# Shaping a nanobody against a phage tail assembly protein

The surface this nanobody covers on its target, a phage tail assembly protein, has two neighboring parts. One is a largely hydrophobic patch formed by strands and loops. The other is a helical face that mixes nonpolar side chains with glutamines and glutamates. All structures and binding changes described here are a model's predictions, not observations.

Target sequence: MPKHTLAKEFSFEDQKITEINLDLDSLTGRDISEVKRQWAAEGNFSPMPSTDVDFCAMLAAKASNLPIELIQALPAKEYTKIAQAVSNFLNA

Starting nanobody sequence: EVQLVESGGGLVQAGGFLRLSCELRGSEFIFTGIAWFRQAPGKEREFVAGMRFKPKYAEFVKGRFTISRDNAKSTVYLQMSSLKPEDTAIYFCARLLPYARRFRESNVDYWGRGTQVTVSS

Co-folded model of the target and the binder:
């Protein structure tokens, strides 16, 4: 399982983390469809969701079992690295 | 495997109190959103209270119920007070999907078996 080690300890809602474990191999086609449905319901659109940073971040929340609010609160560089790992996985 | 273990339901007089418990087993608890839904006979299941980081309540609760969590016991509590006969229902514990922001039935990935709450007048 890919492990993303944060450059600095990250605090969110009085919890501290130093790494994010992305269990990408556990993702199913149903997971992708359900995340896409929720993402679209929030008014989002992309012609290619598998390369959309925000869509991939929602899949990262699923794969890590971490709340989307925590993922979105990460420093921008960490957020994009995690989203890119998901995108690379989907397009590999 | 993931399990939600509910307890604390029962029969109580109007104006009374109950505390429901929901223990999460087999999954990380600290960042998990847990919610209580209820279903009265012949009615649709409805949201009561939920918590991932901060408590959220349905409007009908009006301060009568308090949701809390104990991370050491991997348990979410629903303290119910000033109970009314219309609170009679099966109360279900539910785990919220991590990418979902709202406490809706469609955002739940695991349901408990439910615990009956009966409030007599």

Residues are numbered sequentially along each chain, without an antibody numbering scheme. The binder's CDR1 and CDR2 loops meet around target Pro67, while CDR3 lies across the helices. Each candidate is compared with the parent sequence, the best design up to that point. Changed residues always belong to the binder, and the partners they touch belong to the target.

## The patch around Pro67 and the neighboring helices

The first candidate combines Phe31 to Leu with Arg101 to Tyr. Phe31 packs against target Gln15, Ile17, Leu66, Pro67 and Leu70, and Arg101 hydrogen-bonds to Gln72. Computed binding is essentially unchanged, and the parent stays. Leucine reaches only Gln15 and Pro67, while tyrosine rests on Glu42 and Ile68. A new salt bridge from binder Arg102 to target Glu42 may help offset the losses.

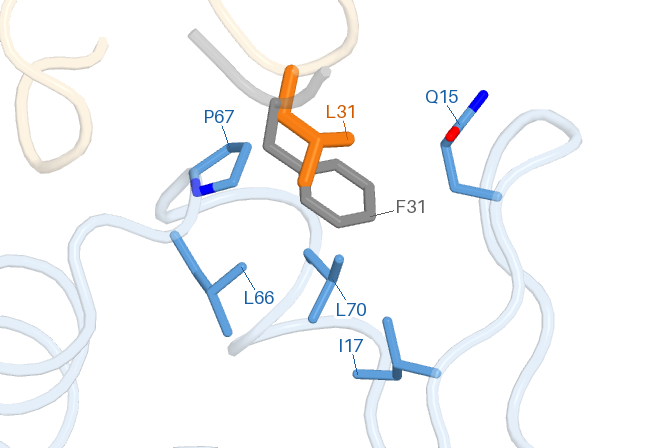
Phe31 to Leu beside target Gln15, Ile17, Leu66, Pro67 and Leu70, with the old side chain gray, the new one orange and target residues blue. These views use one predicted model apiece and draw its polar contacts as dashes; the text goes by what most predictions agree on, which may be fewer bonds.

The next change is Phe31 to Trp, in the same patch around Pro67. This candidate ranks higher and becomes the parent sequence. Tryptophan keeps all of phenylalanine's partners and adds target Phe12, so its larger ring system probably buries more hydrophobic surface.

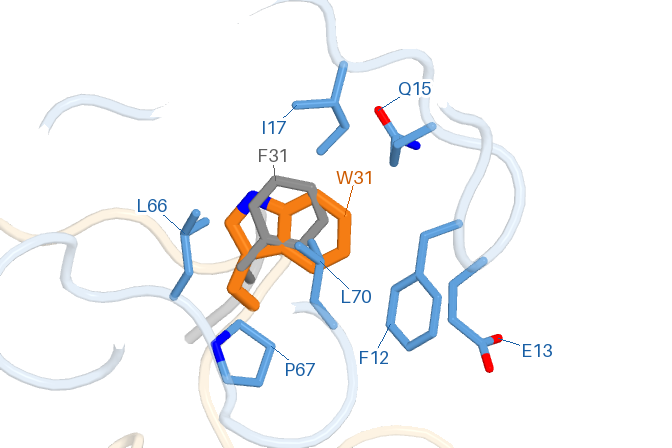
Phe31 to Trp among target Phe12, Gln15, Ile17, Leu66, Pro67 and Leu70.

Phe53 to Trp is paired with Tyr99 to Phe. Phe53 touches target Phe12, Glu13, Pro67 and Glu69, and Tyr99 lies against Val35, Gln38, Met58 and Lys62. The calculation disfavors the pair. Both new rings keep the old partners, with Trp53 adding a hydrogen bond to Glu13 and Phe99 reaching Glu34. Although binder Arg52 leaves target Pro67, the contacts offer no clear explanation.

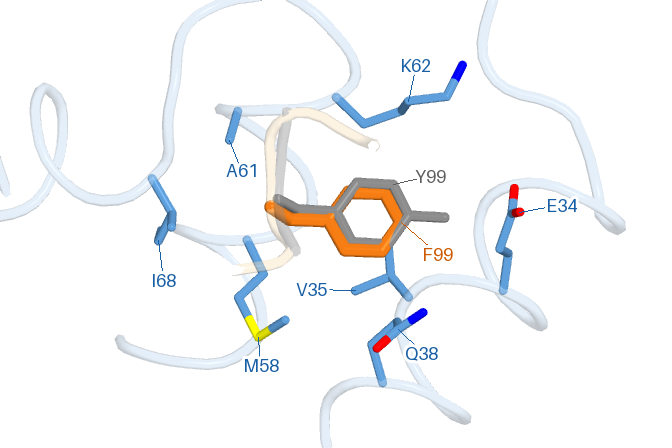
Tyr99 to Phe near target Glu34, Val35, Gln38, Met58 and Lys62.

Another candidate makes Tyr99 to Pro, at the site between Val35 and Met58, along with Arg104 to Met, where arginine only grazes Glu42. It ranks far lower. Proline retains just Met58 and Lys62, and methionine finds no steady partner. New backbone hydrogen bonds form elsewhere, but binder Pro98 loses its own to target Ile68, suggesting that the loop has shifted.

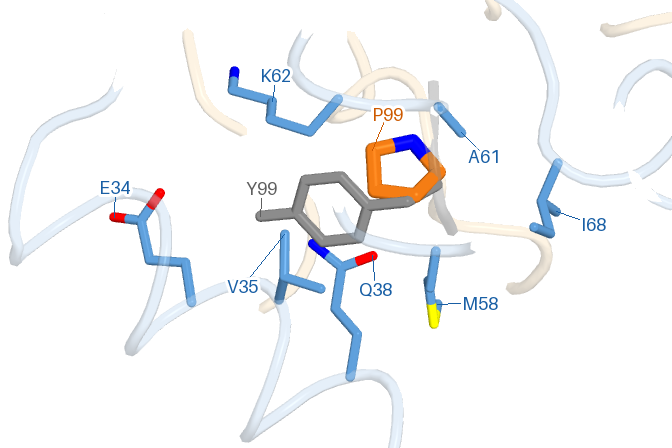
Tyr99 to Pro near target Val35, Gln38, Met58 and Lys62.

Trp31 to Ile comes with Asn107 to Phe. Trp31 spans the patch from Phe12 to Leu70, whereas Asn107 scarcely meets Gln38 in this parent. Computed binding goes down sharply. Phe107 packs on Gln38, but Ile31 touches only Gln15. Uncovering the patch is a plausible cause, though the two effects cannot be separated.

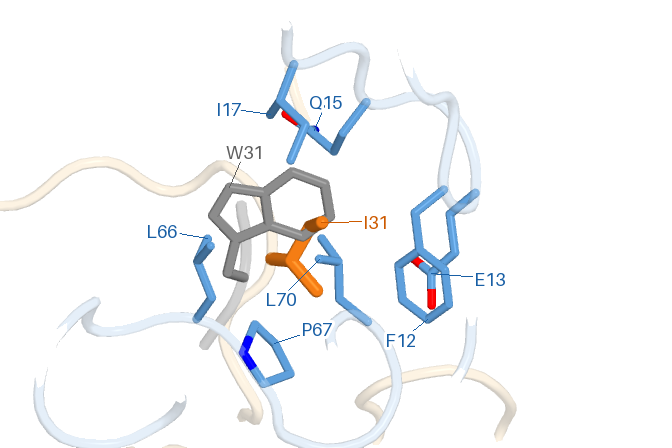
Trp31 to Ile beside target Phe12, Gln15, Ile17, Leu66, Pro67 and Leu70.

## The helical face and the rim at Gln15

Ala100 to Thr alters a CDR3 residue that only brushes target Ile68. The change is predicted to improve binding and is carried forward. Threonine hydrogen-bonds to Glu42, and a small side chain with a hydroxyl seems well matched to that carboxylate. Binder Arg52 and Arg101 also settle against target Glu69, while packing on Pro67 by Arg52 and on Ala61 by Pro98 is lost.

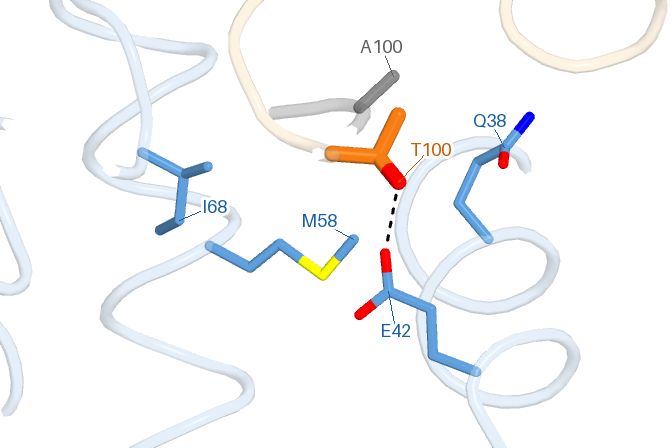
Ala100 to Thr near target Gln38, Glu42, Met58 and Ile68.

Pro98 to Gln and Tyr99 to Trp are made together. The backbone of Pro98 bonds to that of target Ile68, and Tyr99 contacts Val35, Gln38, Met58 and Lys62. By the model, this candidate is much less likely to bind. Glutamine keeps the backbone bond and adds contacts with Asn65, Leu66 and Pro67, while tryptophan loses Gln38. Losing proline's rigidity or crowding the tyrosine site could outweigh the added contacts.

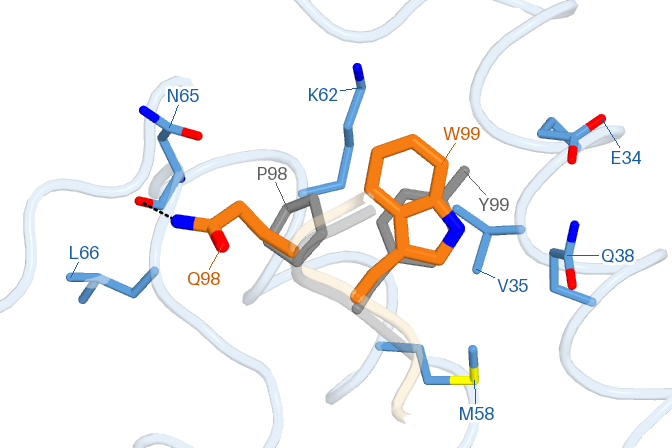
Pro98 to Gln and Tyr99 to Trp near target Val35, Gln38, Met58, Lys62, Asn65 and Leu66.

Ile30 to Lys accompanies Leu96 to Ile. Ile30 packs on target Gln15, and Leu96 has no steady partner. The candidate ranks lower. Ile96 also stays clear of the target, lysine hydrogen-bonds to Gln15, and binder Trp31 loses target Ile17. An exposed hydrogen bond may be a poor exchange for nonpolar packing.

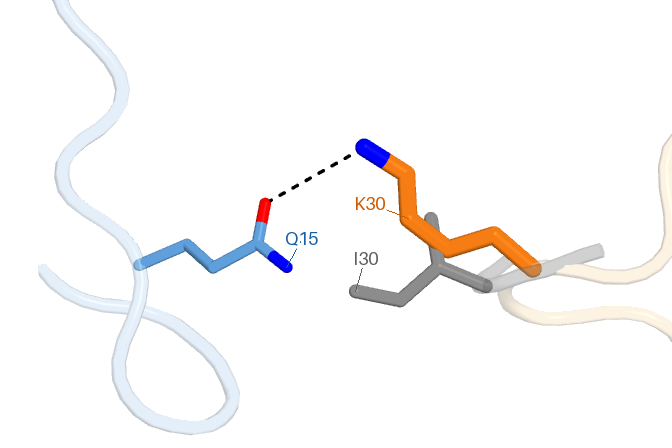
Ile30 to Lys beside target Gln15.

Thr100 to Phe replaces the side chain that hydrogen-bonds to target Glu42. Computed binding goes down. The ring packs on Gln38, Glu42 and Met58, and binder Arg102 gains a salt bridge to Glu42, but the hydroxyl's bond disappears, as does one from binder Asn107 to Gln38. This polar spot apparently suits a hydrogen-bond donor better than a bulky ring.

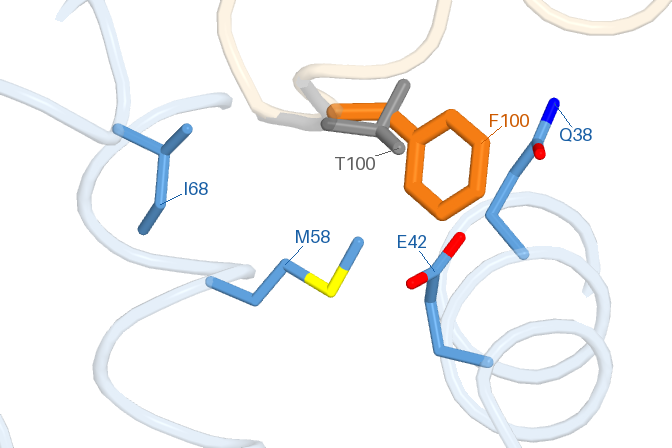
Thr100 to Phe near target Gln38, Glu42, Met58 and Ile68.

Leu97 to Ala and Asn107 to Gly both involve target Gln38, which Leu97 packs against and Asn107 hydrogen-bonds to. The calculation favors this candidate, making it the new parent sequence. Ala97 has no steady contact, and Gly107 bonds to Gln38 through its backbone. Binder Thr100 gains a bond to Gln38, Ser106 loses a backbone bond to it, and packing on target Pro67 and Ala61 returns. Smaller side chains may let the loop seat more closely.

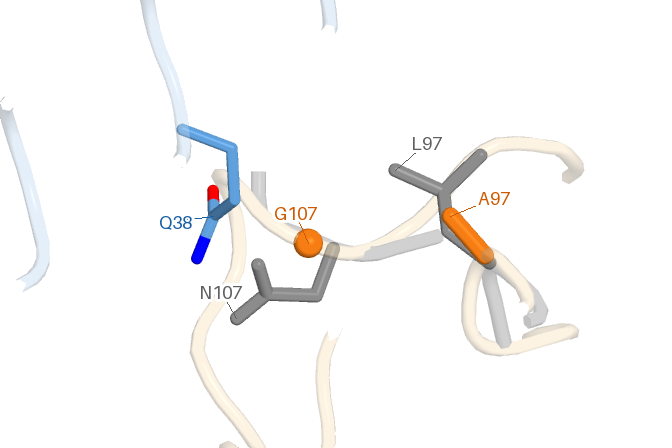
Leu97 to Ala and Asn107 to Gly around target Gln38.

## The CDR1 patch and the flanks of CDR3

Trp31 to Phe restores the starting residue where tryptophan covers Phe12, Gln15, Ile17, Leu66, Pro67 and Leu70. It is predicted to impair binding. Phenylalanine misses Phe12 and Ile17, supporting the inference that tryptophan's reach is what helps.

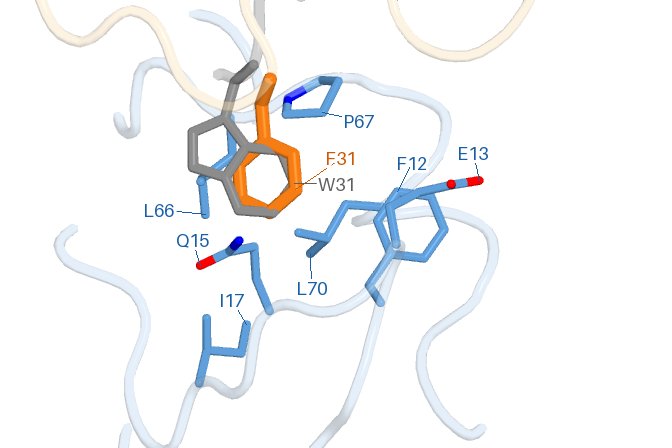
Trp31 to Phe among target Phe12, Gln15, Ile17, Leu66, Pro67 and Leu70.

Ser106 to Thr modifies a residue that hydrogen-bonds to target Gln38. The candidate ranks about level with the parent, so serine stays. Threonine makes the same bond, and its extra methyl group seems to matter little.

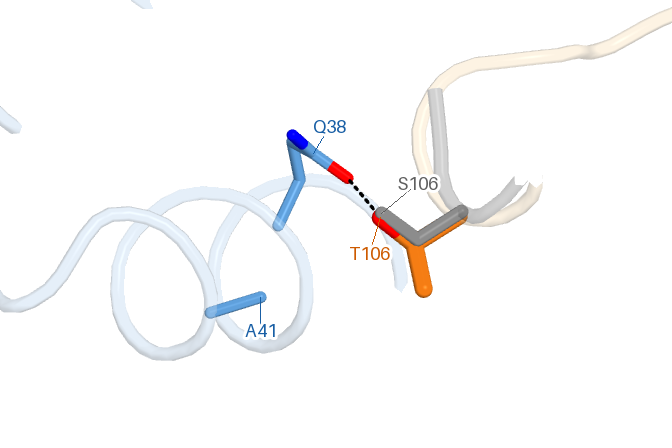
Ser106 to Thr near target Gln38 and Ala41.

Leu96 to Ile is now made alone, at a position still without steady target contact. Computed binding hardly moves, and leucine is kept. Isoleucine finds no partner either. This points to Ile30 to Lys as the likelier cause of the earlier pair's decline, although the parent differs.

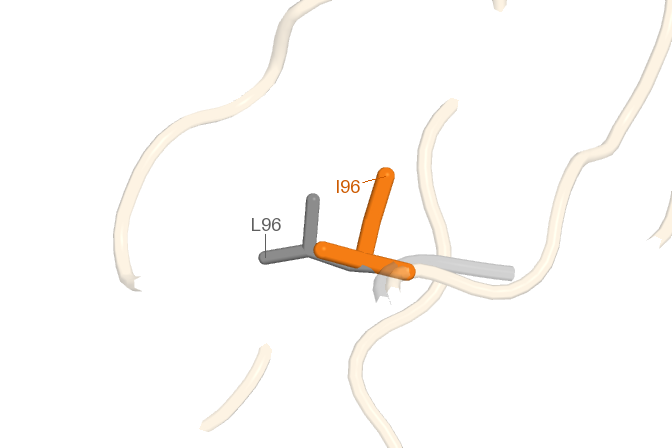
Leu96 to Ile, with no target residue close enough to be drawn.

Arg101 to Ile replaces a side chain that packs on target Glu69 and hydrogen-bonds to Gln72. The model finds this candidate less likely to bind. Isoleucine merely skims Ile68, and binder Thr100 loses its bonds to Gln38 and Glu42. Arginine probably suits this polar edge and helps position its neighbor. Tyrosine, in the first candidate, at least found other surface to pack on.

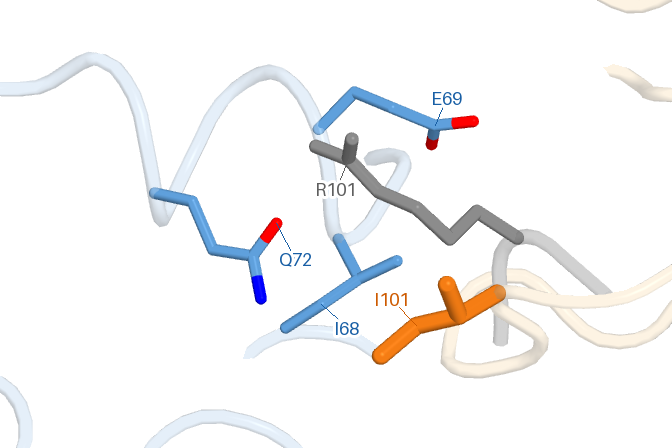
Arg101 to Ile near target Ile68, Glu69 and Gln72.

Gly107 to Asn puts a side chain back where the backbone bonds to target Gln38. It ranks lower. Asparagine bonds to Gln38 itself, but binder Thr100 and Arg102 lose contacts with Glu42, and Ser106 loses its bond to Gln38. Glycine thus appears to help by accommodating its neighbors. The contribution of Ala97 remains untested on its own.

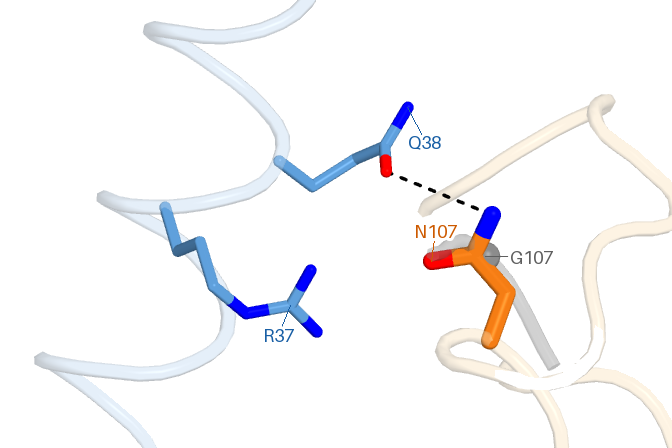
Gly107 to Asn near target Arg37 and Gln38.

## Glu69 and the site between the helices

Arg52 to Ile is combined with Phe53 to His in CDR2. Arg52 packs on target Pro67 and forms a salt bridge with Glu69, while Phe53 touches both of these plus Phe12 and Glu13. The pair is strongly disfavored by the calculation. Isoleucine hardly reaches Glu69, and histidine bonds to Glu69 but leaves Pro67. Binder Trp31 and Thr100 lose contacts too. Removing the charge pair and uncovering Pro67 may both contribute.

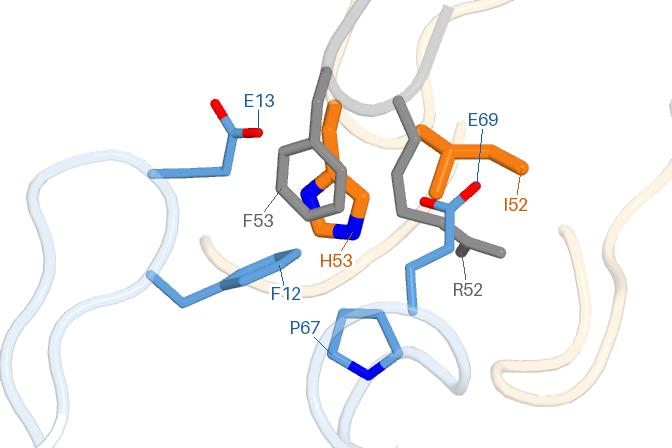
Arg52 to Ile and Phe53 to His near target Phe12, Glu13, Pro67 and Glu69.

Tyr99 to Gly removes the ring lying against target Val35, Gln38, Met58 and Lys62. Computed binding falls steeply. Glycine makes only glancing contact with Met58, Ala61 and Ile68, and binder Thr100 loses Gln38. With no accompanying change, this result suggests that tyrosine is a main anchor for CDR3.

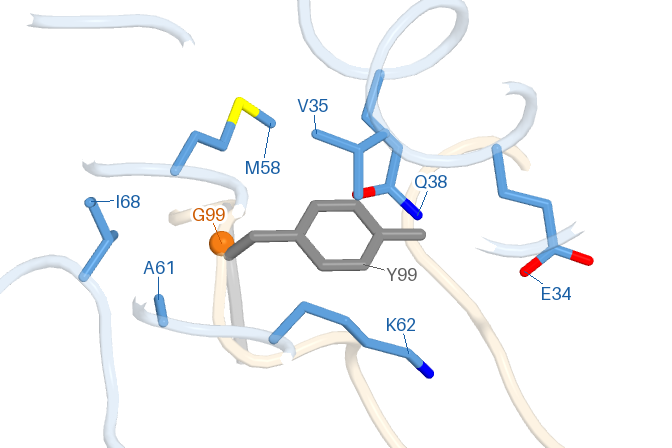
Tyr99 to Gly near target Val35, Gln38, Met58, Ala61, Lys62 and Ile68.

## What the target wants from a binder

The best design carries Phe31 to Trp, Leu97 to Ala, Ala100 to Thr and Asn107 to Gly. It ranks far higher than the starting nanobody, and its interface is predicted with confidence.

Final nanobody sequence: EVQLVESGGGLVQAGGFLRLSCELRGSEFIWTGIAWFRQAPGKEREFVAGMRFKPKYAEFVKGRFTISRDNAKSTVYLQMSSLKPEDTAIYFCARLAPYTRRFRESGVDYWGRGTQVTVSS

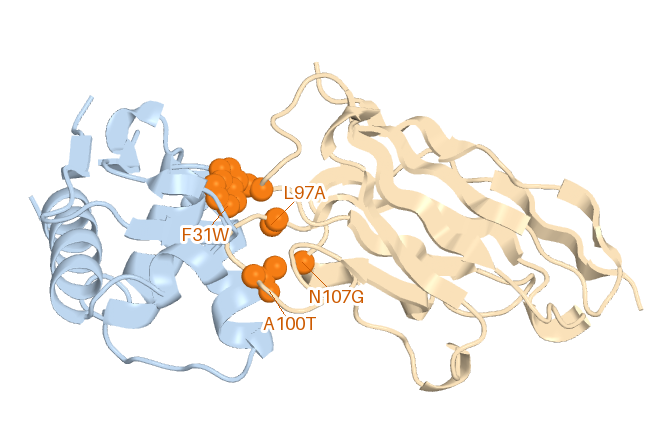
The whole final complex, with the target pale blue, the binder pale orange and side chains that differ from the start shown as orange spheres.

The predictions favor two aromatic anchors on the binder: tryptophan at 31, spanning the target patch from Phe12 to Leu70, and tyrosine at 99, against Val35, Gln38, Met58 and Lys62. Around target Gln38 and Glu42, they favor small residues that permit a hydrogen-bond network: threonine at binder position 100, serine or threonine at 106 and glycine at 107. Arginine at 101 suits the edge formed by target Glu69 and Gln72.

Binder Ile30, Arg52, Phe53 and Pro98 also seem worth keeping, for their packing, the salt bridge to target Glu69 and the backbone bond to Ile68, though each was changed only in a pair. The calculations argue against shrinking either anchor, placing a bulky ring at 100 or a short hydrophobic residue at 101, and adding a contact at the expense of those its neighbors already make.